Substitutions in a minibinder against pyridoxamine 5'-phosphate oxidase

The target is pyridoxamine 5'-phosphate oxidase from Actinomycetes.

Target sequence: MASWQDVERAEPEFAQRVRALFDAHKHKTIATLRADGSPRISGIEAVFEGGELVFGSMPNARKGADLRSDPRFALHSATVDPVEGAEAQWPGEAKISGRAIAAGPITEERDGDRFHADIAEVVHTHLNQEATMLVIEWRSPPQGLRRIERE

Starting binder sequence: RSLEEYVEELKEYIPTDEMEDAVREFDDSDDSEEKNEALETLEDLVYDFLMDPKISPEAYEKLEELLAEIWRAARKQ

Predicted complex (target, then binder):
Amino acid sequence: MASWQDVERAEPEFAQRVRALFDAHKHKTIATLRADGSPRISGIEAVFEGGELVFGSMPNARKGADLRSDPRFALHSATVDPVEGAEAQWPGEAKISGRAIAAGPITEERDGDRFHADIAEVVHTHLNQEATMLVIEWRSPPQGLRRIERE
Amino acid sequence: RSLEEYVEELKEYIPTDEMEDAVREFDDSDDSEEKNEALETLEDLVYDFLMDPKISPEAYEKLEELLAEIWRAARKQ
């Protein structure tokens, strides 16, 4: 498991591309787990701050309770479709998954829940000039970076 | 300004039927857990539009204002 700073240090060019996608739109989709283990999809603001990926939820929100019960999460960047005829210029999509760690003192119910990511996996997907899908996965050590081409 | 008033201003930009339903559930409930659920529903609807790349700058600004009011309301529950 790694901080965002650890990812940047291990793979700076890859991390820069993922960061650009996340920075382009502060609002993300998050997957969390309900108490019974079933998935929940919701919106969230997630930003990079001080070497961490940081996100939060409103006080008493179900997504916040999910993360306190089971800290596993997955974030997906906001999406933009490739433009026909300009697929190689598509910035792609990014996903980050791991475990949510409570960030500093949590005031009960008043200011909401704040978290930073203990990252297990980062994925960047984009298209090459031939419009085939290129997937780059980073996993916390010892696995590291992997490149996969798909149609 | 109330959640209803913020949502009313959005009607000329986006479909607001679901947001109106969530606001009504918030306003009609006396239970803070039910109010919190309505606020979270409303927040999710707002995020869906904020992530739409075709949203107009005017609607985006109004959605951000509504989002801030949702969070203020949640702190009061």
């Amino acid at each position: 498991m790694a901080s965002w700073q650890d990812v940047e240090r291990a793979e700076p060019e890859f991390a820069q591309r993922v960061r650009a996608l996340f920075d382009a739109h502060k609002h993300k989709t998050i997957a969390t787990l309900r108490a019974d283990g079933s998935p929940r999809i919701s919106g969230i603001e997630a930003v990079f701050e001080g070497g961490e990926l940081v996100f939060g939820s409103m006080p008493n929100a179900r997504k916040g309770a999910d993360l306190r019960s089971d800290p596993r999460f997955a974030l997906h960047s906001a999406t933009v479709d490739p433009v026909e005829g300009a697929e190689a210029q598509w910035p792609g999509e990014a996903k980050i998954s791991g475990r949510a760690i409570a960030a500093g003192p949590i005031t009960e119910e008043r200011d909401g829940d704040r978290f930073h990511a203990d990252i297990a996996e980062v994925v960047h997907t984009h298209l090459n000039q031939e419009a085939t899908m290129l997937v780059i996965e980073w996993r916390s050590p010892p696995q590291g970076l992997r490149r996969i081409e798909r149609e | 300004r109330s959640l209803e008033e913020y949502v009313e201003e959005l009607k000329e930009y986006i479909p607001t039927d679901e947001m109106e339903d969530a606001v009504r559930e918030f306003d009609d409930s006396d239970d803070s857990e039910e109010k919190n659920e309505a606020l979270e529903t409303l927040e999710d609807l707002v995020y869906d539009f904020l992530m739409d790349p075709k949203i107009s700058p005017e609607a985006y600004e109004k959605l951000e204002e509504l989002l801030a009011e949702i969070w203020r309301a949640a702190r009061k529950q």

All structures and effects described here come from computation, and none has been measured by experiment.

The Tyr47Phe variant is predicted to bind the target about as well as the starting design, which is our first reference. Tyr47, on the binder's third helix, packs against the target's His27, Gly43 and Ile44. Phenylalanine keeps these contacts and adds one with target Glu45, so the hydroxyl appears dispensable here. The reference keeps its tyrosine.

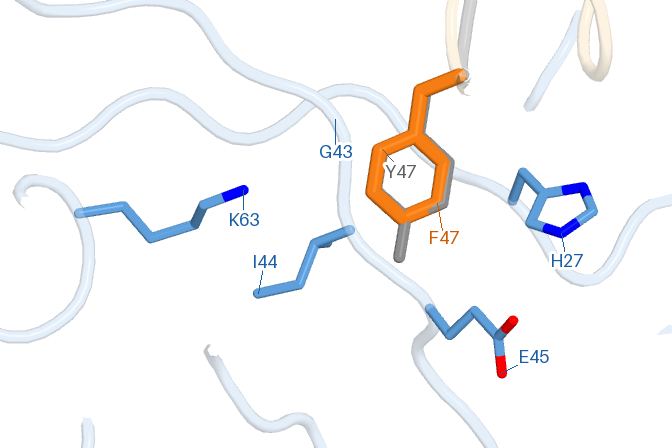
Tyr47Phe beside target His27, Gly43, Ile44 and Glu45, with the old side chain gray, the new one orange and the target's residues blue. In every panel, a dashed line is a polar contact in that particular model; a bond that most other predictions lack is treated as absent in the text.

With Tyr47Gln and Met51His together, affinity probably sinks below that of the reference. Gln47 hydrogen bonds to the target's His27 and still touches Gly43, but loses Ile44. One helical turn along, Met51 lies against target His27 and Lys28, whereas histidine reaches only Lys28. Trading nonpolar packing for polar groups may be the cost, though we cannot divide it between the two substitutions. Neither is kept.

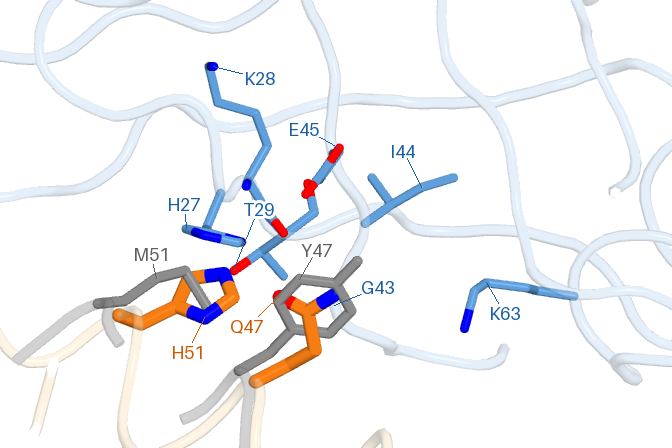
Tyr47Gln and Met51His with target His27, Lys28, Gly43 and Ile44.

For the Glu64Tyr variant, binding to the target probably deteriorates. Glu64, on the binder's fourth helix, forms a salt bridge with the target's Lys26. Tyrosine packs against that lysine and hydrogen bonds to the backbone of target His27, but has no charge to offer. Binder Glu40 and Asp44 also each lose a hydrogen bond to the target backbone. The new contacts seem not to repay these losses, and Glu64 stays.

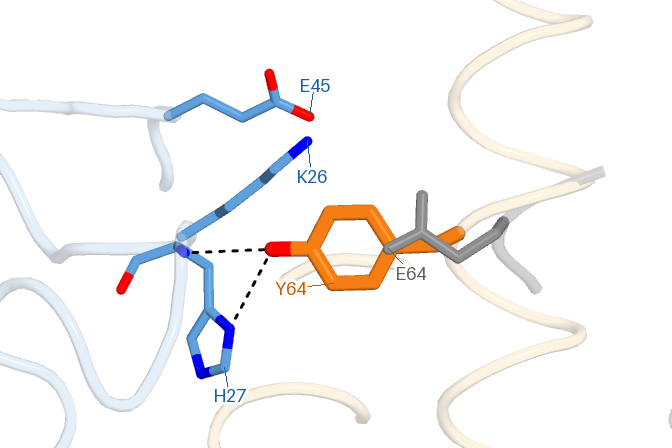
Glu64Tyr with target Lys26, His27 and Glu45.

The likely effect of Glu64Met combined with Ile70Ala is that binding gets much weaker. In the reference, these fourth-helix positions supply the salt bridge to target Lys26 and nonpolar packing against target Met58. Methionine cannot pair charges, and alanine has little reach, so either change could matter. The variant has no reliable bound structure from which to read new contacts, and it is discarded.

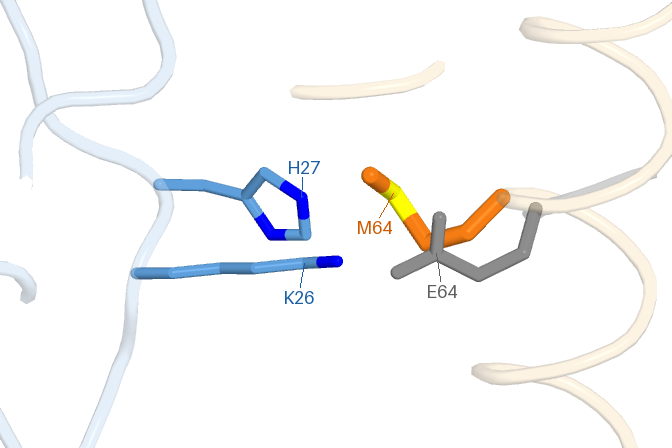
Glu64Met near target Lys26 and His27, with the variant laid onto the earlier design's pose.

The prediction for Asp17Gln with Glu40Asn is a gain in binding. Position 17, on the binder's second helix, makes no lasting contact with the target in either form. On the third helix, Glu40 packs against target Ala61, Arg62 and Lys63, hydrogen bonds to the backbone of the latter two, and forms a salt bridge with Arg62. The shorter, neutral Asn40 packs against Met58, Ala61 and Arg62 and hydrogen bonds to the backbone of Asn60 and Arg62.

An amide can both donate and accept hydrogen bonds, which may suit this stretch of target backbone. Meanwhile, binder Glu37 and Asp44 take over the pairing with Arg62, with Asp44 leaving target Lys63. The contacts point toward position 40, but no variant separates the two substitutions. Both enter the new reference.

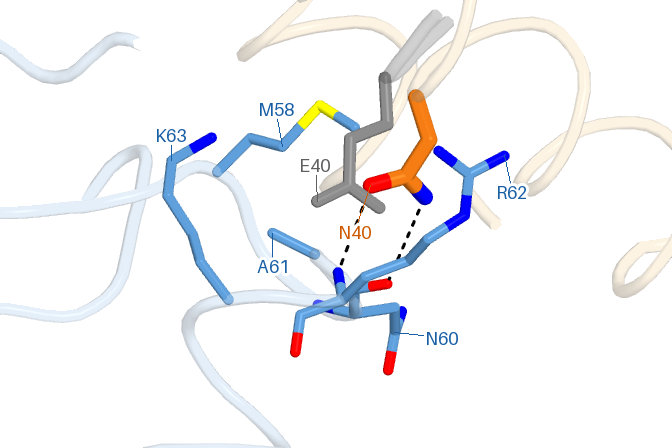
Glu40Asn with target Met58, Asn60, Ala61, Arg62 and Lys63.

Against the target, the Thr41Asp variant is predicted to be a better binder than the reference. Thr41, on the third helix, only grazes the target's Arg62, while aspartate forms a salt bridge with it. Arginine's broad, positively charged end can engage several carboxylates, so adding an acid beside binder Glu37 and Asp44 plausibly explains the gain. Asp41 is carried forward.

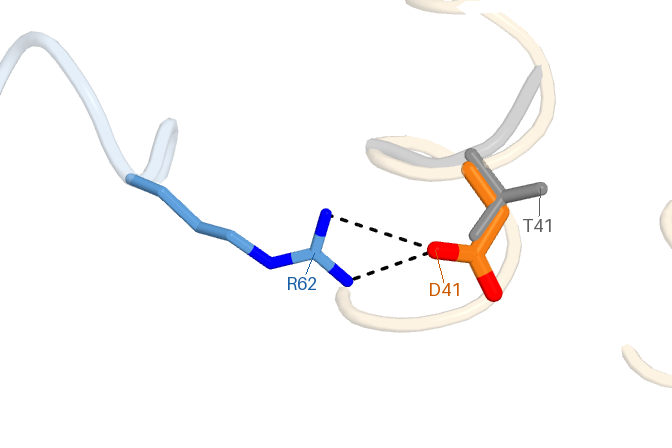
Thr41Asp with target Arg62.

The Tyr47Asp variant's affinity probably falls below that of the reference. Aspartate hydrogen bonds to the target's His27 and forms a salt bridge with Lys63, but gives up the tyrosine's packing against Ile44. Binder Tyr60 also loses its hold on His27. A small, charged side chain is costly to shield from water and seems a poor replacement for a nonpolar ring, even when it finds polar partners. Tyr47 stays.

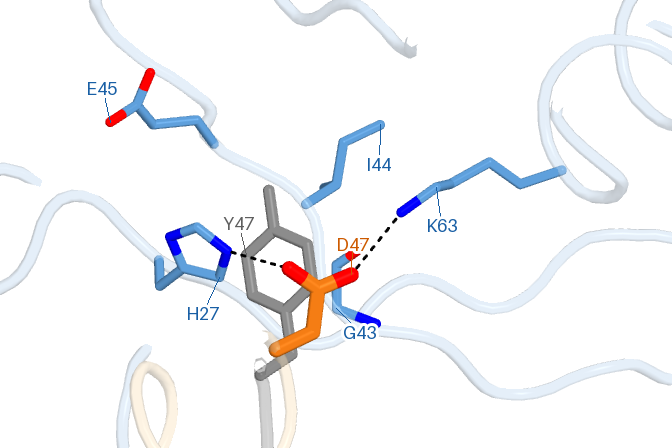
Tyr47Asp with target His27, Gly43, Ile44 and Lys63.

For the Tyr47Ile variant, binding probably remains about the same. Isoleucine packs against target His27 and Gly43, while binder Asp44 regains its salt bridge to target Lys63. As with aspartate, the contact with target Ile44 disappears and binder Tyr60 leaves His27, so those losses alone cannot explain why aspartate fares worse. Taken together, the variants at position 47 suggest that nonpolar bulk matters more than an aromatic ring. The reference is unchanged.

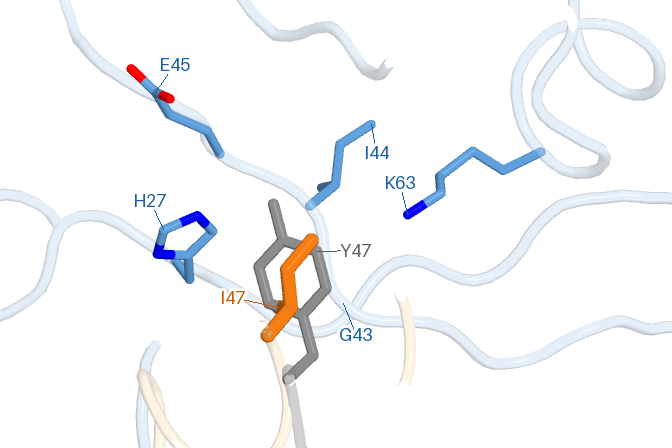
Tyr47Ile with target His27, Gly43 and Ile44.

The likely effect of Asn36Phe is that binding gets neither stronger nor weaker. Asn36, early in the third helix, rests against Asn60 in a target loop. Phenylalanine keeps that contact and extends to the neighboring Pro59. Rings often pack well against proline, but the extra contact brings no evident benefit here, and the substitution is not adopted.

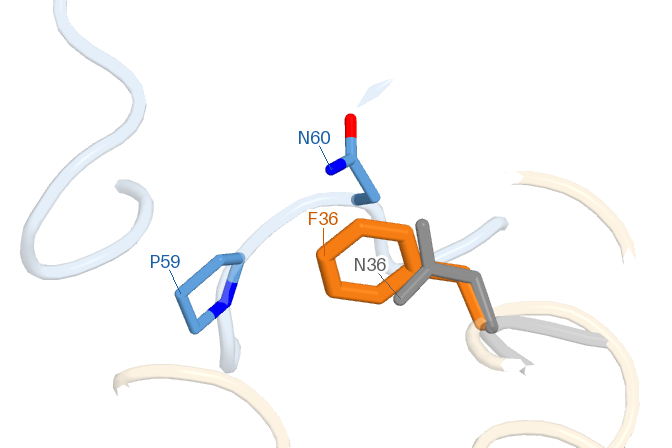
Asn36Phe with target Pro59 and Asn60.

For Arg75Lys, the prediction is essentially no change in binding. Arg75, near the end of the fourth helix, lies against the target's Pro59, Arg110 and Asp111. Lysine drops the first two contacts, forms a salt bridge with Asp111 and hydrogen bonds to the backbone of target Glu108. These two flexible, positive side chains seem to find equally useful arrangements, and Arg75 stays.

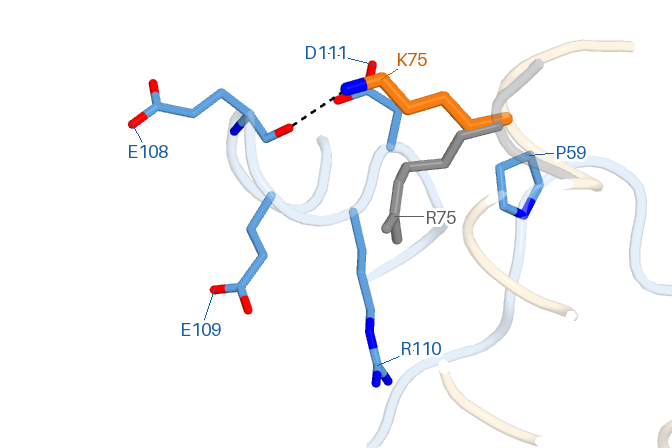
Arg75Lys with target Pro59, Glu108, Arg110 and Asp111.

The variant carrying Glu43Ile and Tyr60Glu is predicted to be a far worse binder than the reference. Binder Glu43, on the third helix, normally packs against target Met58 and forms a salt bridge with Lys63. Binder Tyr60, on the fourth, packs against target His27 and hydrogen bonds to it. The substitutions remove a charge from one patch and a ring from the other, and the modelling cannot place the variant on the target with confidence. We cannot say which matters more, and both are dropped.

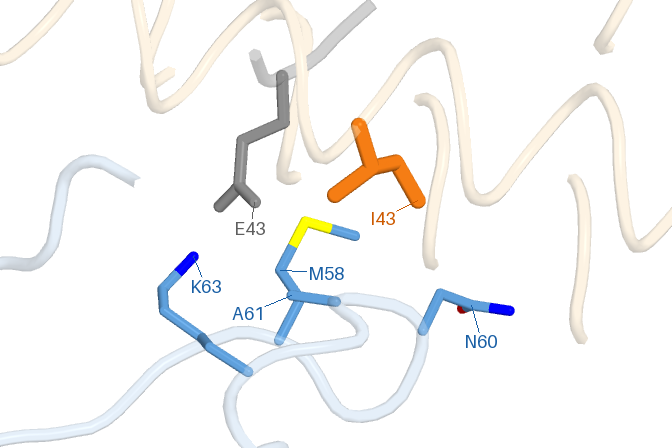
Glu43Ile with target Met58, Asn60, Ala61 and Lys63.

The Asn36Ala variant's affinity probably stays level with the reference. Where asparagine packs against the target's Asn60, alanine scarcely reaches it. Since both a large ring and a methyl group are tolerated, this side chain appears to contribute little. The reference keeps Asn36.

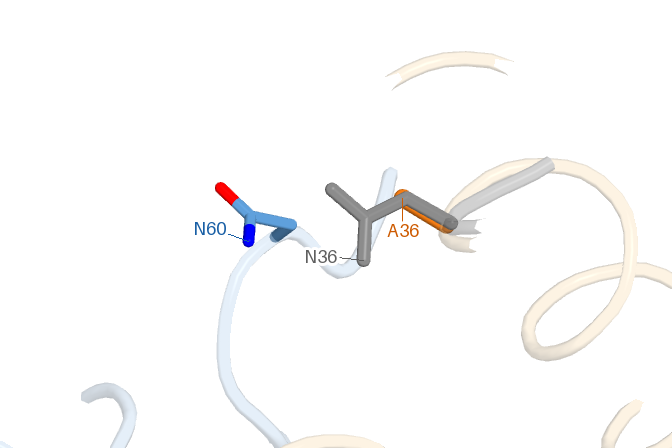
Asn36Ala with target Asn60.

For the Leu67Lys variant, binding to the target probably improves. Leu67, on the fourth helix, makes only glancing contact with target His27. Lysine hydrogen bonds to that histidine and forms a salt bridge with target Glu45, while binder Tyr47 gains a hydrogen bond to the Glu45 backbone. The new positive charge also lies close to target Lys26, but the favorable pairings apparently outweigh that repulsion. Lys67 joins the reference.

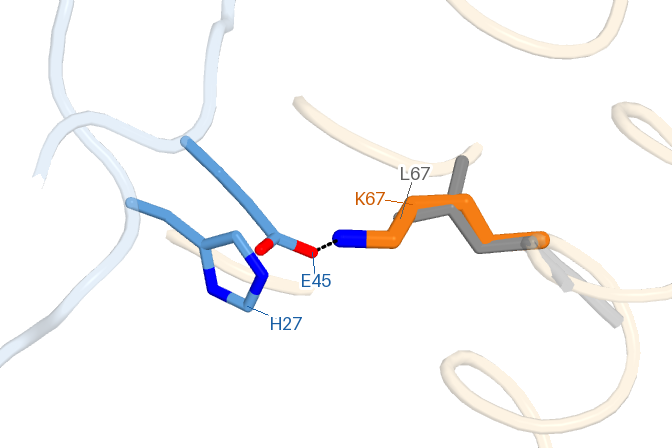
Leu67Lys with target His27 and Glu45.

The likely effect of Glu43Arg is that binding gets much weaker. Arginine still packs against the target's Met58, but it puts a positive charge beside Lys63, where glutamate makes a salt bridge. Binder Asn40 also loses its packing against target Met58 and Ala61. Turning attraction into repulsion is the probable cause, consistent with the poor showing of the earlier variant that lacks this acid. Glu43 is retained.

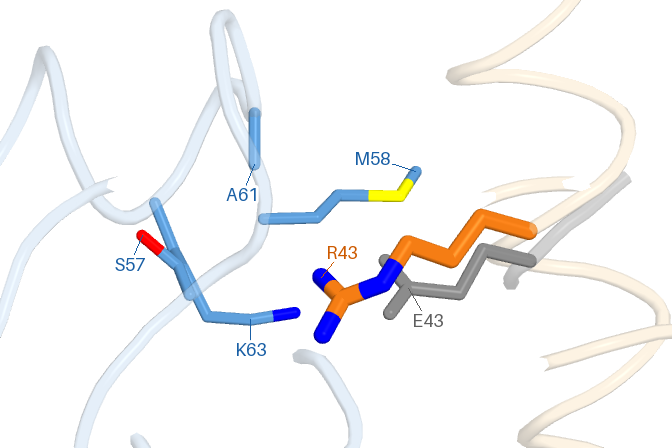
Glu43Arg with target Met58, Ala61 and Lys63.

The prediction for Asp44Trp is a large loss of binding. Binder Asp44 is one of the third-helix acids paired with target Arg62. Tryptophan removes that charge and may be too bulky for the middle of the interface. No dependable bound arrangement emerges, so the roles of charge and size remain unresolved. Asp44 stays.

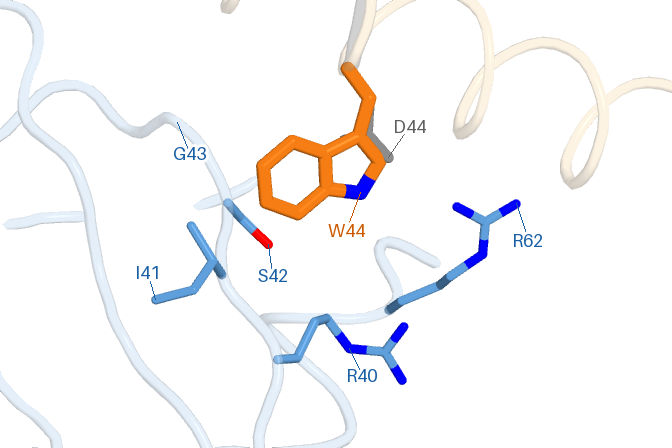
Asp44Trp near target Ser42, Gly43 and Arg62, with the variant laid onto the earlier design's pose.

The variant with Glu37Asp and Met51Leu is expected to bind about as well as the reference. Asp37 preserves glutamate's salt bridge to target Arg62 and adds a hydrogen bond to it through the binder's backbone. Leu51 packs against target His27 and Lys28, as methionine does. Each substitution conserves the chemistry of its position, which probably explains the even result. Neither is adopted.

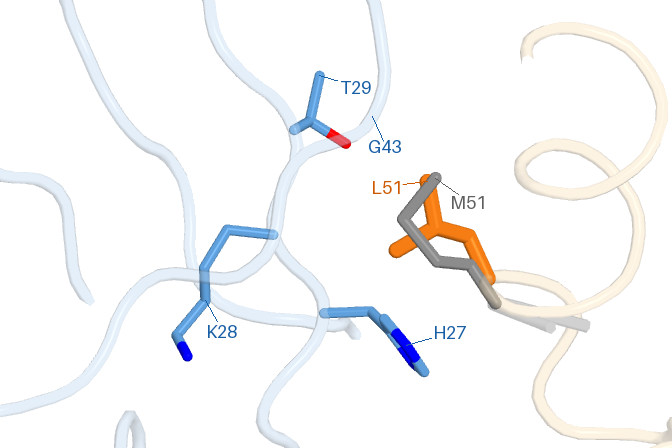
Met51Leu with target His27 and Lys28.

The Leu50Gly variant's affinity probably drops below that of the reference. Leu50, late in the third helix, packs against the target's His27, which glycine hardly touches. Neighboring binder Met51 also loses its contact with target Lys28. The missing side chain likely leaves the histidine less well covered, and glycine may loosen the helix as well. Leu50 is kept.

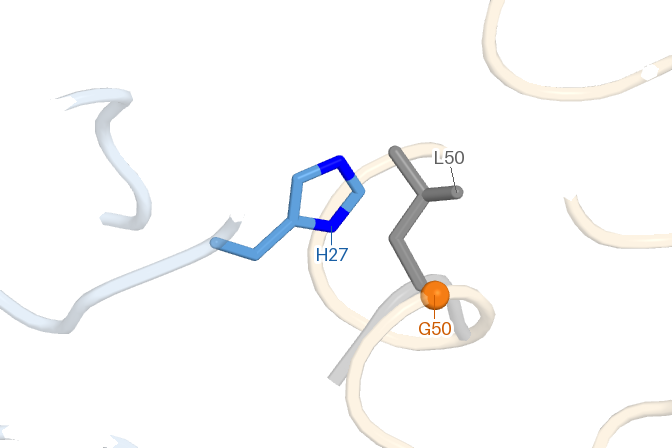
Leu50Gly with target His27.

For Glu37Asp on its own, binding probably persists unchanged. The shorter acid again keeps the salt bridge to target Arg62 and adds the backbone hydrogen bond. Either chain length appears able to bring a negative charge to the arginine, and the reference keeps Glu37.

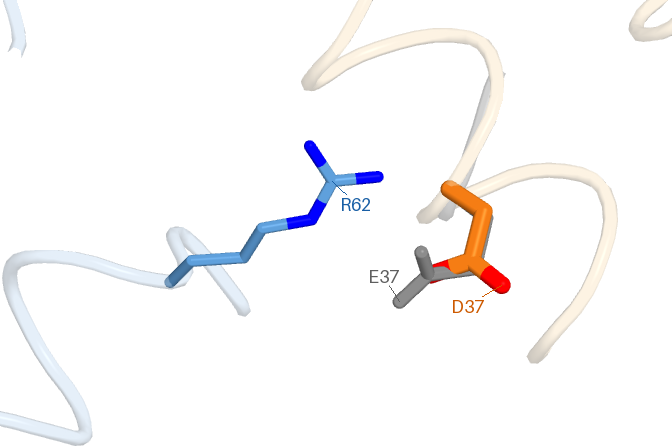
Glu37Asp with target Arg62.

The best design overall therefore carries Asp17Gln, Glu40Asn, Thr41Asp and Leu67Lys. It is predicted to bind far better than the starting design, and its interface is modelled with confidence.

Final binder sequence: RSLEEYVEELKEYIPTQEMEDAVREFDDSDDSEEKNEALNDLEDLVYDFLMDPKISPEAYEKLEELKAEIWRAARKQ

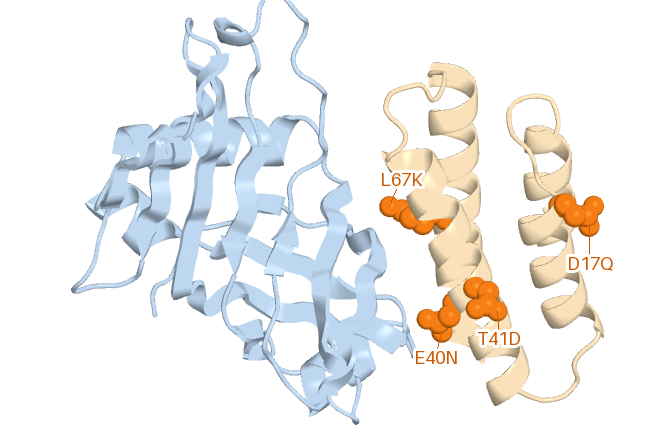
The whole final complex, with the target pale blue, the binder pale orange and the side chains that differ from the start as orange spheres.

For this target, the predictions favor a binder whose third helix presents acids to Arg62 and Lys63. Binder positions 37, 41 and 44 serve the arginine, and Glu43 serves the lysine. Among them, Asn40 hydrogen bonds to the target backbone, although its benefit is seen only together with Gln17. On the fourth helix, the favored charges are Glu64 for target Lys26 and Lys67 for target Glu45.

Around the target's His27, the predictions favor nonpolar bulk from the binder: tyrosine, phenylalanine or isoleucine at 47, leucine at 50, and methionine or leucine at 51. Binder Tyr60 also covers His27, while Ile70, Trp71 and Ala74 pack against target Met58, though none of these four is tested alone. Position 36 accepts large or small side chains, and position 75 takes arginine or lysine. The changes to avoid are a positive charge at 43, tryptophan at 44, a small acid at 47, glycine at 50 and replacement of the acid at 64.